# Redesigning a nanobody against a DUF5753 domain protein

The surface covered by this nanobody combined strands, neighbouring loops and part of a helix, and mixed charged side chains with nonpolar ones. It belonged to a DUF5753 domain-containing protein from Actinomycetes.

Target sequence: MQTGTDVPPQREIIGCTDALGRRRAFEVYLNEKGRVCFRTPPGESAQLDTFQLDELISHLTELRRYMQ

Starting nanobody: EVQLLESGGGLVQPGGSLRLSCAASGRSLRDLWPAWFRQAPGKERELVSEIYKLGDTNYADSVKGRFTISRDNSKNTLYLQMNSLKPEDTAVYYCNAVTVLGGRNADYWGQGTLVTVSS

Co-folded model of the target and the binder:
């Protein structure tokens, strides 16, 4: 949900690896209903190392500011 | 639509330095997870270095302390500064980036740039 006073953060990708060790990414964003959405690789795990976890936490913290 | 174009490869003596560049187009580096890979003759391609969104870096053990990955988001360009080069660093170096496009993972590679370390 958008009130017109602030611009939500851009859709971000977060780096991860799948269960086969391939470099992958997933999306994290706010939808039109003001919900945080994770769009992960289909049918695969998203495995994060410490740096990738910190990136996710940072982005989630920013998104939280725009949630109602 | 994402294109990666490497440059900066060449012939250098042991102990020398080279700086590789990878110019990205079609998408901002901020929306990509970039890395450098290399492939020596007769060997499997290996990860050399990667840089994370918040600026942390990762390096193959064989290049730690000698190579430095960096990026310049204003120029949409990834760099690899290679110092103290050794003959075993001879390889084709590839720029790689992964992202999500249309809800699917996308994996992009440049054409490669040859680095030869020889006296």
């Amino acid at each position: 949900m958008q009130t017109g006073t602030d611009v939500p953060p851009q859709r971000e990708i977060i780096g991860c690896t799948d269960a086969l060790g391939r470099r992958r990414a997933f999306e994290v964003y706010l939808n039109e209903k003001g919900r945080v959405c994770f769009r992960t690789p289909p049918g695969e795990s998203a495995q994060l190392d410490t740096f990738q976890l910190d990136e996710l936490i940072s982005h989630l913290t920013e998104l939280r500011r725009y949630m109602q | 639509e994402v294109q990666l174009l490497e440059s900066g490869g060449g012939l250098v003596q042991p102990g020398g330095s080279l700086r590789l560049s990878c110019a990205a187009s079609g998408r901002s580096l901020r929306d990509l997870w970039p890395a450098w890979f290399r492939q020596a003759p007769g060997k499997e391609r290996e990860l050399v270095s990667e840089i994370y969104k918040l600026g942390d870096t990762n390096y193959a053990d064989s290049v730690k302390g000698r190579f430095t990955i960096s990026r310049d988001n204003s120029k949409n360009t990834l760099y690899l500064q290679m110092n103290s080069l050794k003959p075993e660093d001879t390889a084709v170096y590839y720029c790689n980036a992964v992202t999500v496009l249309g809800g699917r993972n996308a994996d992009y590679w440049g054409q490669g740039t040859l680095v030869t370390v020889s006296s």

All structures and binding outcomes here were computed rather than measured. Each round altered the best design so far, called the incumbent. Numbering runs sequentially along each chain and follows no antibody scheme. Changed residues always belong to the binder, mostly to its three binding loops, CDR1 to CDR3, and the residues they touch belong to the target.

## Round 1: Tryptophan 33 to phenylalanine, valine 100 to leucine

Trp33 in CDR1 lay against the target's Gly15 and Arg23, with a backbone hydrogen bond to the latter. Val100 in CDR3 touched Ile13, Ala25, Phe26 and Glu27. On a first computed look, the changes seemed to help binding, and this design became the incumbent.

Phe33 kept Gly15 and the backbone bond, while Leu100 met Phe26, Glu27 and Pro41. The binder's Gly102 gained a backbone bond to target Arg39, and its Asn105 switched its hydrogen bond from Ala25 to Glu44. Leucine's longer reach may have helped, although neither change was tested alone.

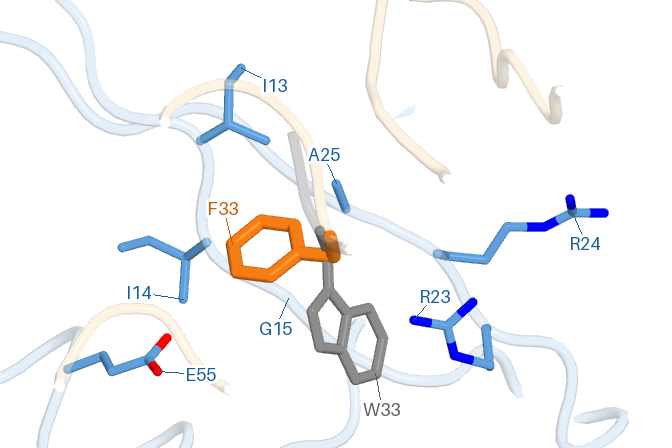
Tryptophan 33 to phenylalanine near target Gly15 and Arg23, with the old side chain gray, the new one orange and target residues blue. In every panel, a dashed line is a polar contact in that particular model; some don't hold up in repeat predictions, and the text doesn't count them.

## Round 2: Aspartate 31 to leucine

Asp31 in CDR1 only grazed the target's Ile13. Incorporating leucine was predicted to reduce affinity sharply, and the incumbent stood.

The variant could not be placed reliably on the target. So marginal an original contact did not explain the setback.

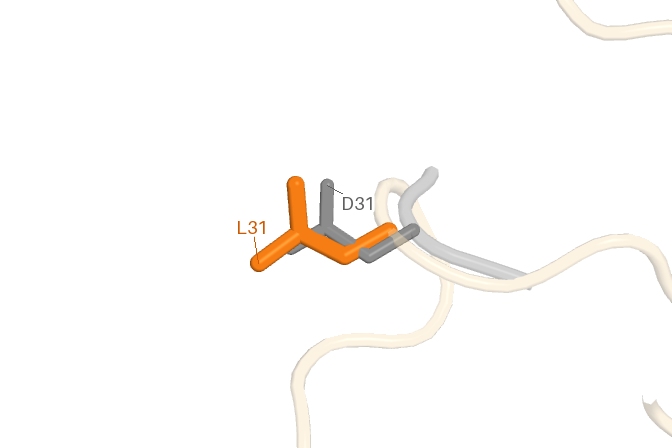
Aspartate 31 to leucine, with no target residue near enough to draw.

## Round 3: Valine 98 to aspartate, glycine 103 to tyrosine

In CDR3, Val98 rested against target Arg23 and Arg24, while Gly103 skimmed the stretch from Arg39 to Pro42. Modelled binding after these changes was much weaker, and both were dropped.

No dependable complex emerged. Aspartate might seem suited to arginines, but their long stems also offer nonpolar surface, which valine may have been using. Alternatively, tyrosine may have crowded a loop that needed glycine's flexibility.

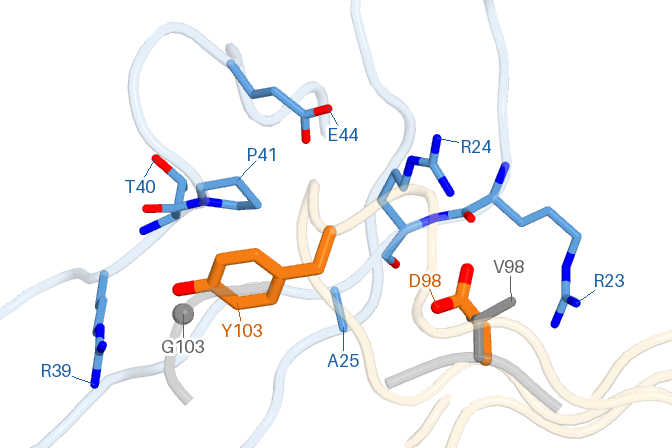
Valine 98 to aspartate and glycine 103 to tyrosine, overlaid on the incumbent's pose near target Arg23, Arg24 and Pro41.

## Round 4: Leucine 54 to lysine

Leu54 in CDR2 leaned on the target's helical Glu55 and bonded to it through the backbone. The prediction suggested that lysine hurt binding, so leucine stayed.

Lys54 kept both interactions and added a hydrogen bond to Ser58, but formed no salt bridge. Elsewhere the binder gained contacts with Ala25, yet lost Val98's contact with Arg24 and the backbone bonds from Pro34 to Arg23 and Gly102 to Arg39. These losses may have outweighed the gains.

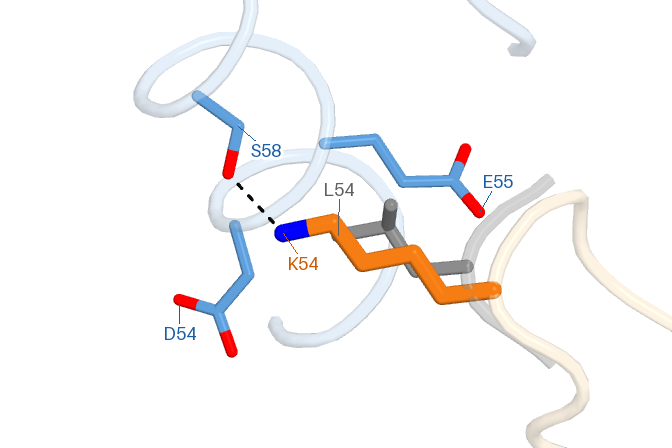
Leucine 54 to lysine beside target Asp54, Glu55 and Ser58.

## Round 5: Lysine 53 to glutamate

Lys53 in CDR2 formed a salt bridge with target Glu12, and met Glu55 through packing and a backbone hydrogen bond. Glutamate was expected to lower affinity greatly and was not retained.

The model found no convincing binding position. Reversing the charge probably replaced attraction with repulsion between the target's glutamates and the binder.

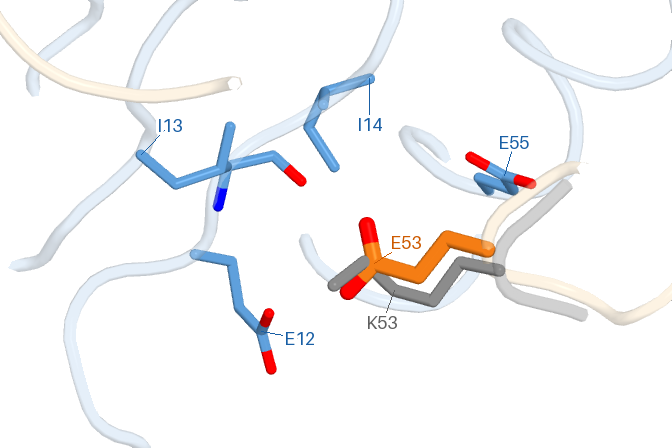
Lysine 53 to glutamate, overlaid on the incumbent's pose near target Glu12 and Glu55.

## Round 6: Valine 98 to tryptophan

The incumbent's Val98 still sat against target Arg23 and Arg24. Computed binding with tryptophan fell steeply, and valine was kept.

The variant had no trustworthy placement. Its large indole ring probably did not fit. Together with round 3, this suggested a site suited to a compact, nonpolar side chain.

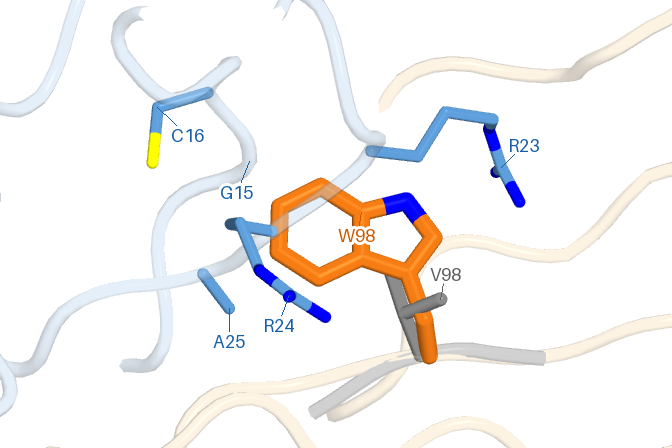
Valine 98 to tryptophan, overlaid on the incumbent's pose near target Arg23, Arg24 and Ala25.

## Round 7: Arginine 30 to glycine, phenylalanine 33 to tyrosine

In CDR1, Arg30 had no lasting target contact, whereas Phe33 covered Gly15 and bonded through its backbone to Arg23. The pair appeared to damage predicted binding badly and was discarded.

The complex was too uncertain to interpret. Glycine may have loosened the loop, or tyrosine's hydroxyl may have been buried without a partner.

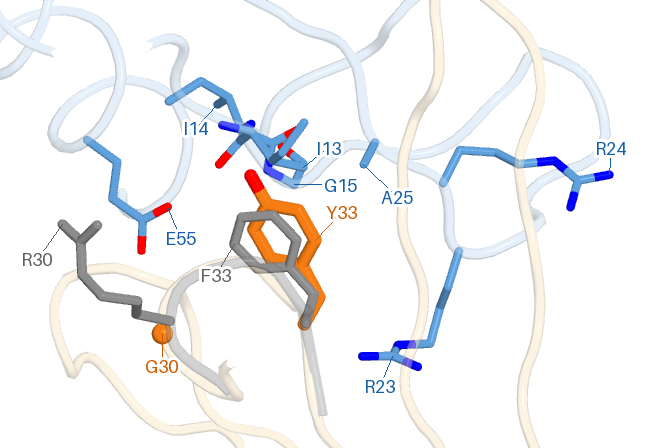
Arginine 30 to glycine and phenylalanine 33 to tyrosine, overlaid on the incumbent's pose near target Gly15 and Arg23.

## Round 8: Threonine 99 to isoleucine, arginine 104 to isoleucine

Both CDR3 residues made only glancing contacts, Thr99 with target Ile13 and Ala25, and Arg104 with Pro41. Introducing the isoleucines brought a large predicted loss of affinity, leaving the incumbent in place.

No reliable arrangement was found, and the old contacts offered little explanation. The polar residues may have supported the loop's shape.

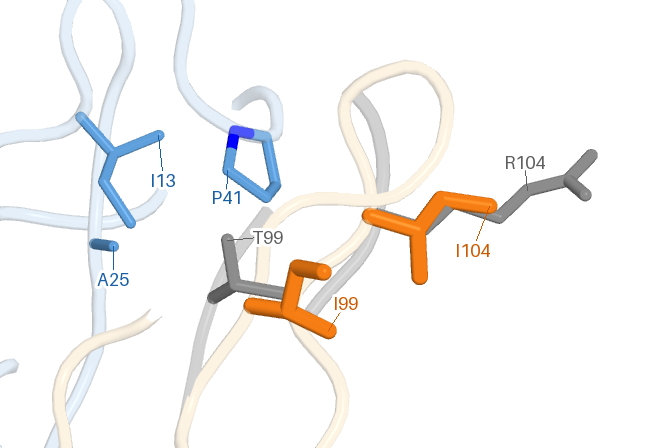
Threonine 99 and arginine 104 to isoleucine, with target Ile13, Ala25 and Pro41.

## Round 9: Aspartate 56 to tryptophan, leucine 100 to methionine

Asp56 in CDR2 touched target Phe51, and Leu100 lay against Phe26, Glu27 and Pro41. Binding after these changes was reduced in the model, and neither was carried forward.

Trp56 still met Phe51. Met100 kept Glu27 and Pro41 and reached Arg39 and Thr40, but left Phe26. The binder's Gly102 lost its bond to Arg39, and Asn105 swapped Glu44 for Ala25. Flexible methionine may have seated CDR3 less well, though tryptophan could also have been responsible.

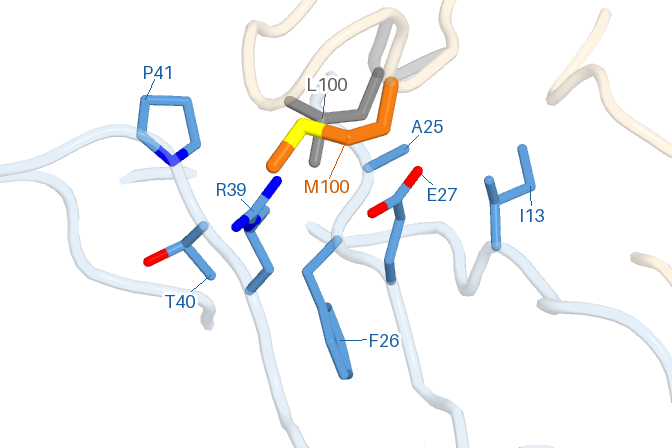
Leucine 100 to methionine among target Phe26, Glu27, Arg39 and Pro41.

## Round 10: Leucine 54 to proline, glycine 102 to alanine

Leu54 had packing and a backbone bond with target Glu55, and Gly102 had a backbone bond with Arg39. The calculation pointed to weaker binding, so the incumbent remained.

Neither new residue held a stable contact. The binder also lost Lys53's bond to Glu55 and Asp56's contact with Phe51. Proline lacks an amide hydrogen and alanine allows fewer backbone shapes than glycine, so either could have disturbed its loop.

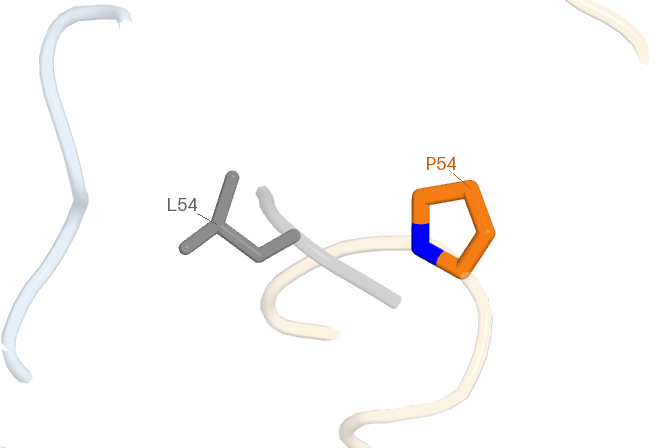
Leucine 54 to proline, with the old binder overlaid on the new pose and no target residue near enough to draw.

## Round 11: Proline 34 to phenylalanine, leucine 100 to asparagine

Pro34 in CDR1 made a backbone bond to target Arg23, while Leu100 covered Phe26, Glu27 and Pro41. The changes were predicted to cut affinity severely and were set aside.

The model settled on no clear complex. Losing proline may have reshaped CDR1, and polar asparagine was probably a poor partner for the rings of Phe26 and Pro41.

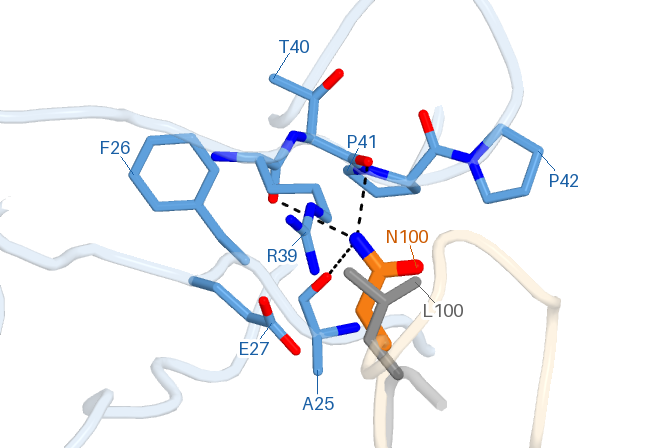
Leucine 100 to asparagine near target Phe26, Glu27 and Pro41.

## Round 12: Phenylalanine 33 to tyrosine, lysine 53 to arginine

Phe33 engaged target Gly15 and Arg23, and Lys53 engaged Glu12 and Glu55. Predicted binding after these changes was far poorer, and the incumbent was unchanged.

Its replacement could not be positioned with confidence. Tyr33 had also featured in round 7, making it a suspect, but it was never isolated. Arginine kept the charge, yet its broader tip may have fitted badly.

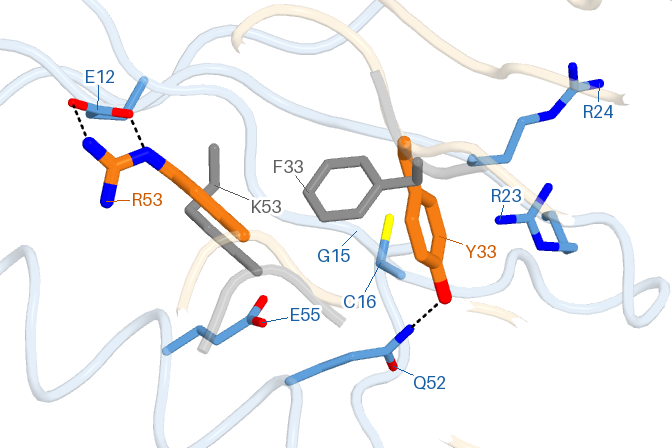
Phenylalanine 33 to tyrosine and lysine 53 to arginine, with target Glu12, Gly15, Arg23 and Glu55.

## Round 13: Alanine 35 to aspartate, asparagine 96 to methionine

Ala35 in CDR1 brushed target Arg23, to which Asn96 in CDR3 was hydrogen-bonded. The pair seemed to harm modelled binding greatly and was rejected.

No credible binding position resulted. Methionine could not reproduce asparagine's bond, and aspartate may have crowded the binder's Glu50, already salt-bridged to Arg23.

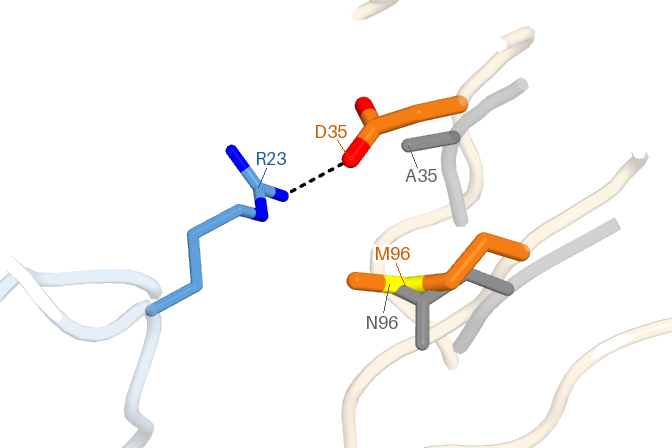
Alanine 35 to aspartate and asparagine 96 to methionine beside target Arg23.

## Round 14: Aspartate 56 to histidine, asparagine 105 to proline

Asp56 touched target Phe51, while Asn105 in CDR3 rested on Arg24 and hydrogen-bonded to Glu44. Incorporating the changes was predicted to boost affinity, giving a new incumbent.

His56 kept Phe51, and Pro105 lay against Arg24 and Pro41, without the Glu44 bond. The binder's Tyr52 gained packing with Asp49 and its Leu100 with Ala25, while Pro34 and Phe37 lost contacts with Arg23. Proline may have stiffened CDR3, or histidine's ring may have suited Phe51.

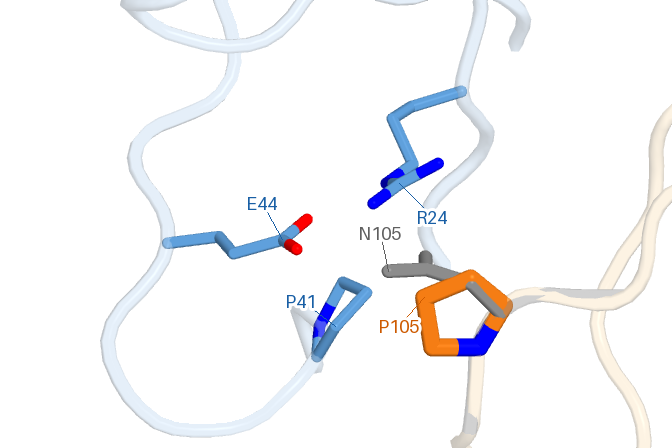
Asparagine 105 to proline near target Arg24, Pro41 and Glu44.

## Round 15: Phenylalanine 33 to proline, tyrosine 52 to phenylalanine

Phe33 now covered target Ile13, Ile14, Gly15 and Ala25, retaining its backbone bond to Arg23. Tyr52 in CDR2 hydrogen-bonded to Asp49 and lay against it, Phe51 and Gln52. Computed binding after the changes declined, and both were abandoned.

Pro33 kept Ile13, Gly15 and the backbone bond. Phe52 met Phe51, Gln52 and Glu55 but, lacking a hydroxyl, lost Asp49. Among other shifts, the binder's Leu54 lost its bond to Glu55. The missing bonds or the smaller surface at position 33 may explain the decline.

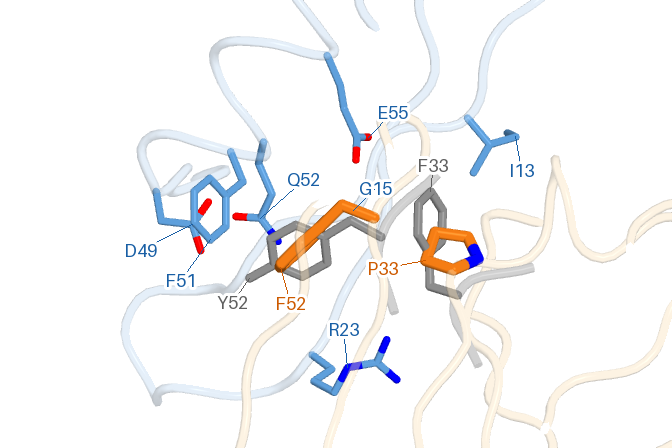
Phenylalanine 33 to proline and tyrosine 52 to phenylalanine, with target Ile13, Gly15, Asp49 and Phe51.

## Round 16: Aspartate 31 to leucine

Asp31 still only grazed target Ile13, in an incumbent that now carried His56 and Pro105. The prediction indicated that leucine helped binding, and it was adopted.

Leu31 merely brushed Arg11, Glu12 and Ile13. However, the binder's Arg30 gained a salt bridge with Glu12 and a hydrogen bond to Arg11's backbone, while Phe33 traded Ile13, Ile14 and Ala25 for packing with Arg23. Removing a negative charge may have let CDR1 approach Glu12. The opposite result in round 2 suggested dependence on the rest of the binder, though the contacts did not show why.

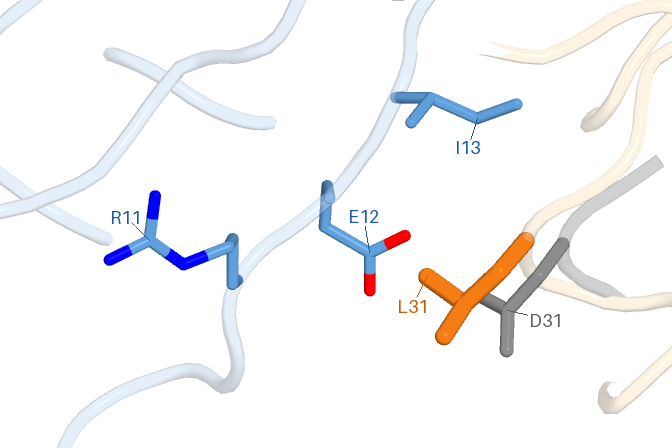
Aspartate 31 to leucine beside target Arg11, Glu12 and Ile13.

## What the target wants from a binder

The best design carried Leu31, Phe33, His56, Leu100 and Pro105. Its interface was modelled with confidence, and its predicted binding far exceeded that of the starting nanobody.

Final nanobody: EVQLLESGGGLVQPGGSLRLSCAASGRSLRLLFPAWFRQAPGKERELVSEIYKLGHTNYADSVKGRFTISRDNSKNTLYLQMNSLKPEDTAVYYCNAVTLLGGRPADYWGQGTLVTVSS

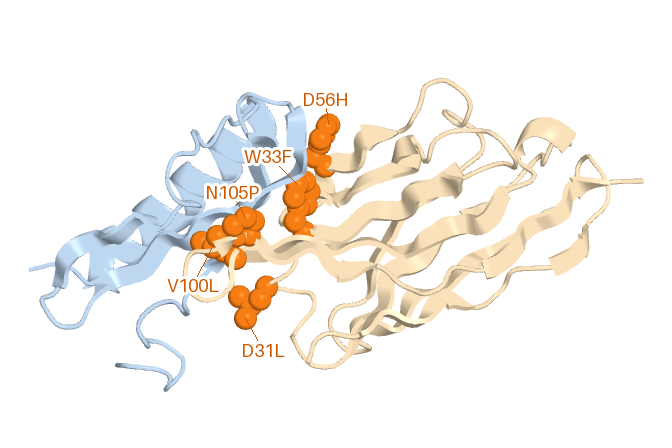
The final complex, with the target pale blue, the binder pale orange and side chains differing from the start as orange spheres.

The predictions favored surrounding target Arg23 with an acid at binder position 50, a hydrogen-bonding asparagine at 96, backbone bonds from 33 and 34, and nonpolar surface from Phe33, Phe37 and compact Val98. Target Glu12 suited positive partners, the binder's Lys53 and Arg30, with leucine at 31 favored only alongside His56 and Pro105.

Around the target's helix, the preferred binder had Tyr52 bonding to Asp49, Leu54 against Glu55 and His56 against Phe51. In CDR3, it had Leu100 spanning target Phe26 to Pro41, Gly102 bonding to Arg39, and Pro105 against Arg24.

The clearest things to avoid, each tested alone, were glutamate at binder position 53, tryptophan at 98 and, less severely, lysine at 54. Paired changes also argued, less firmly, against tyrosine at 33, asparagine at 100, proline at 54 and larger residues in place of the CDR3 glycines.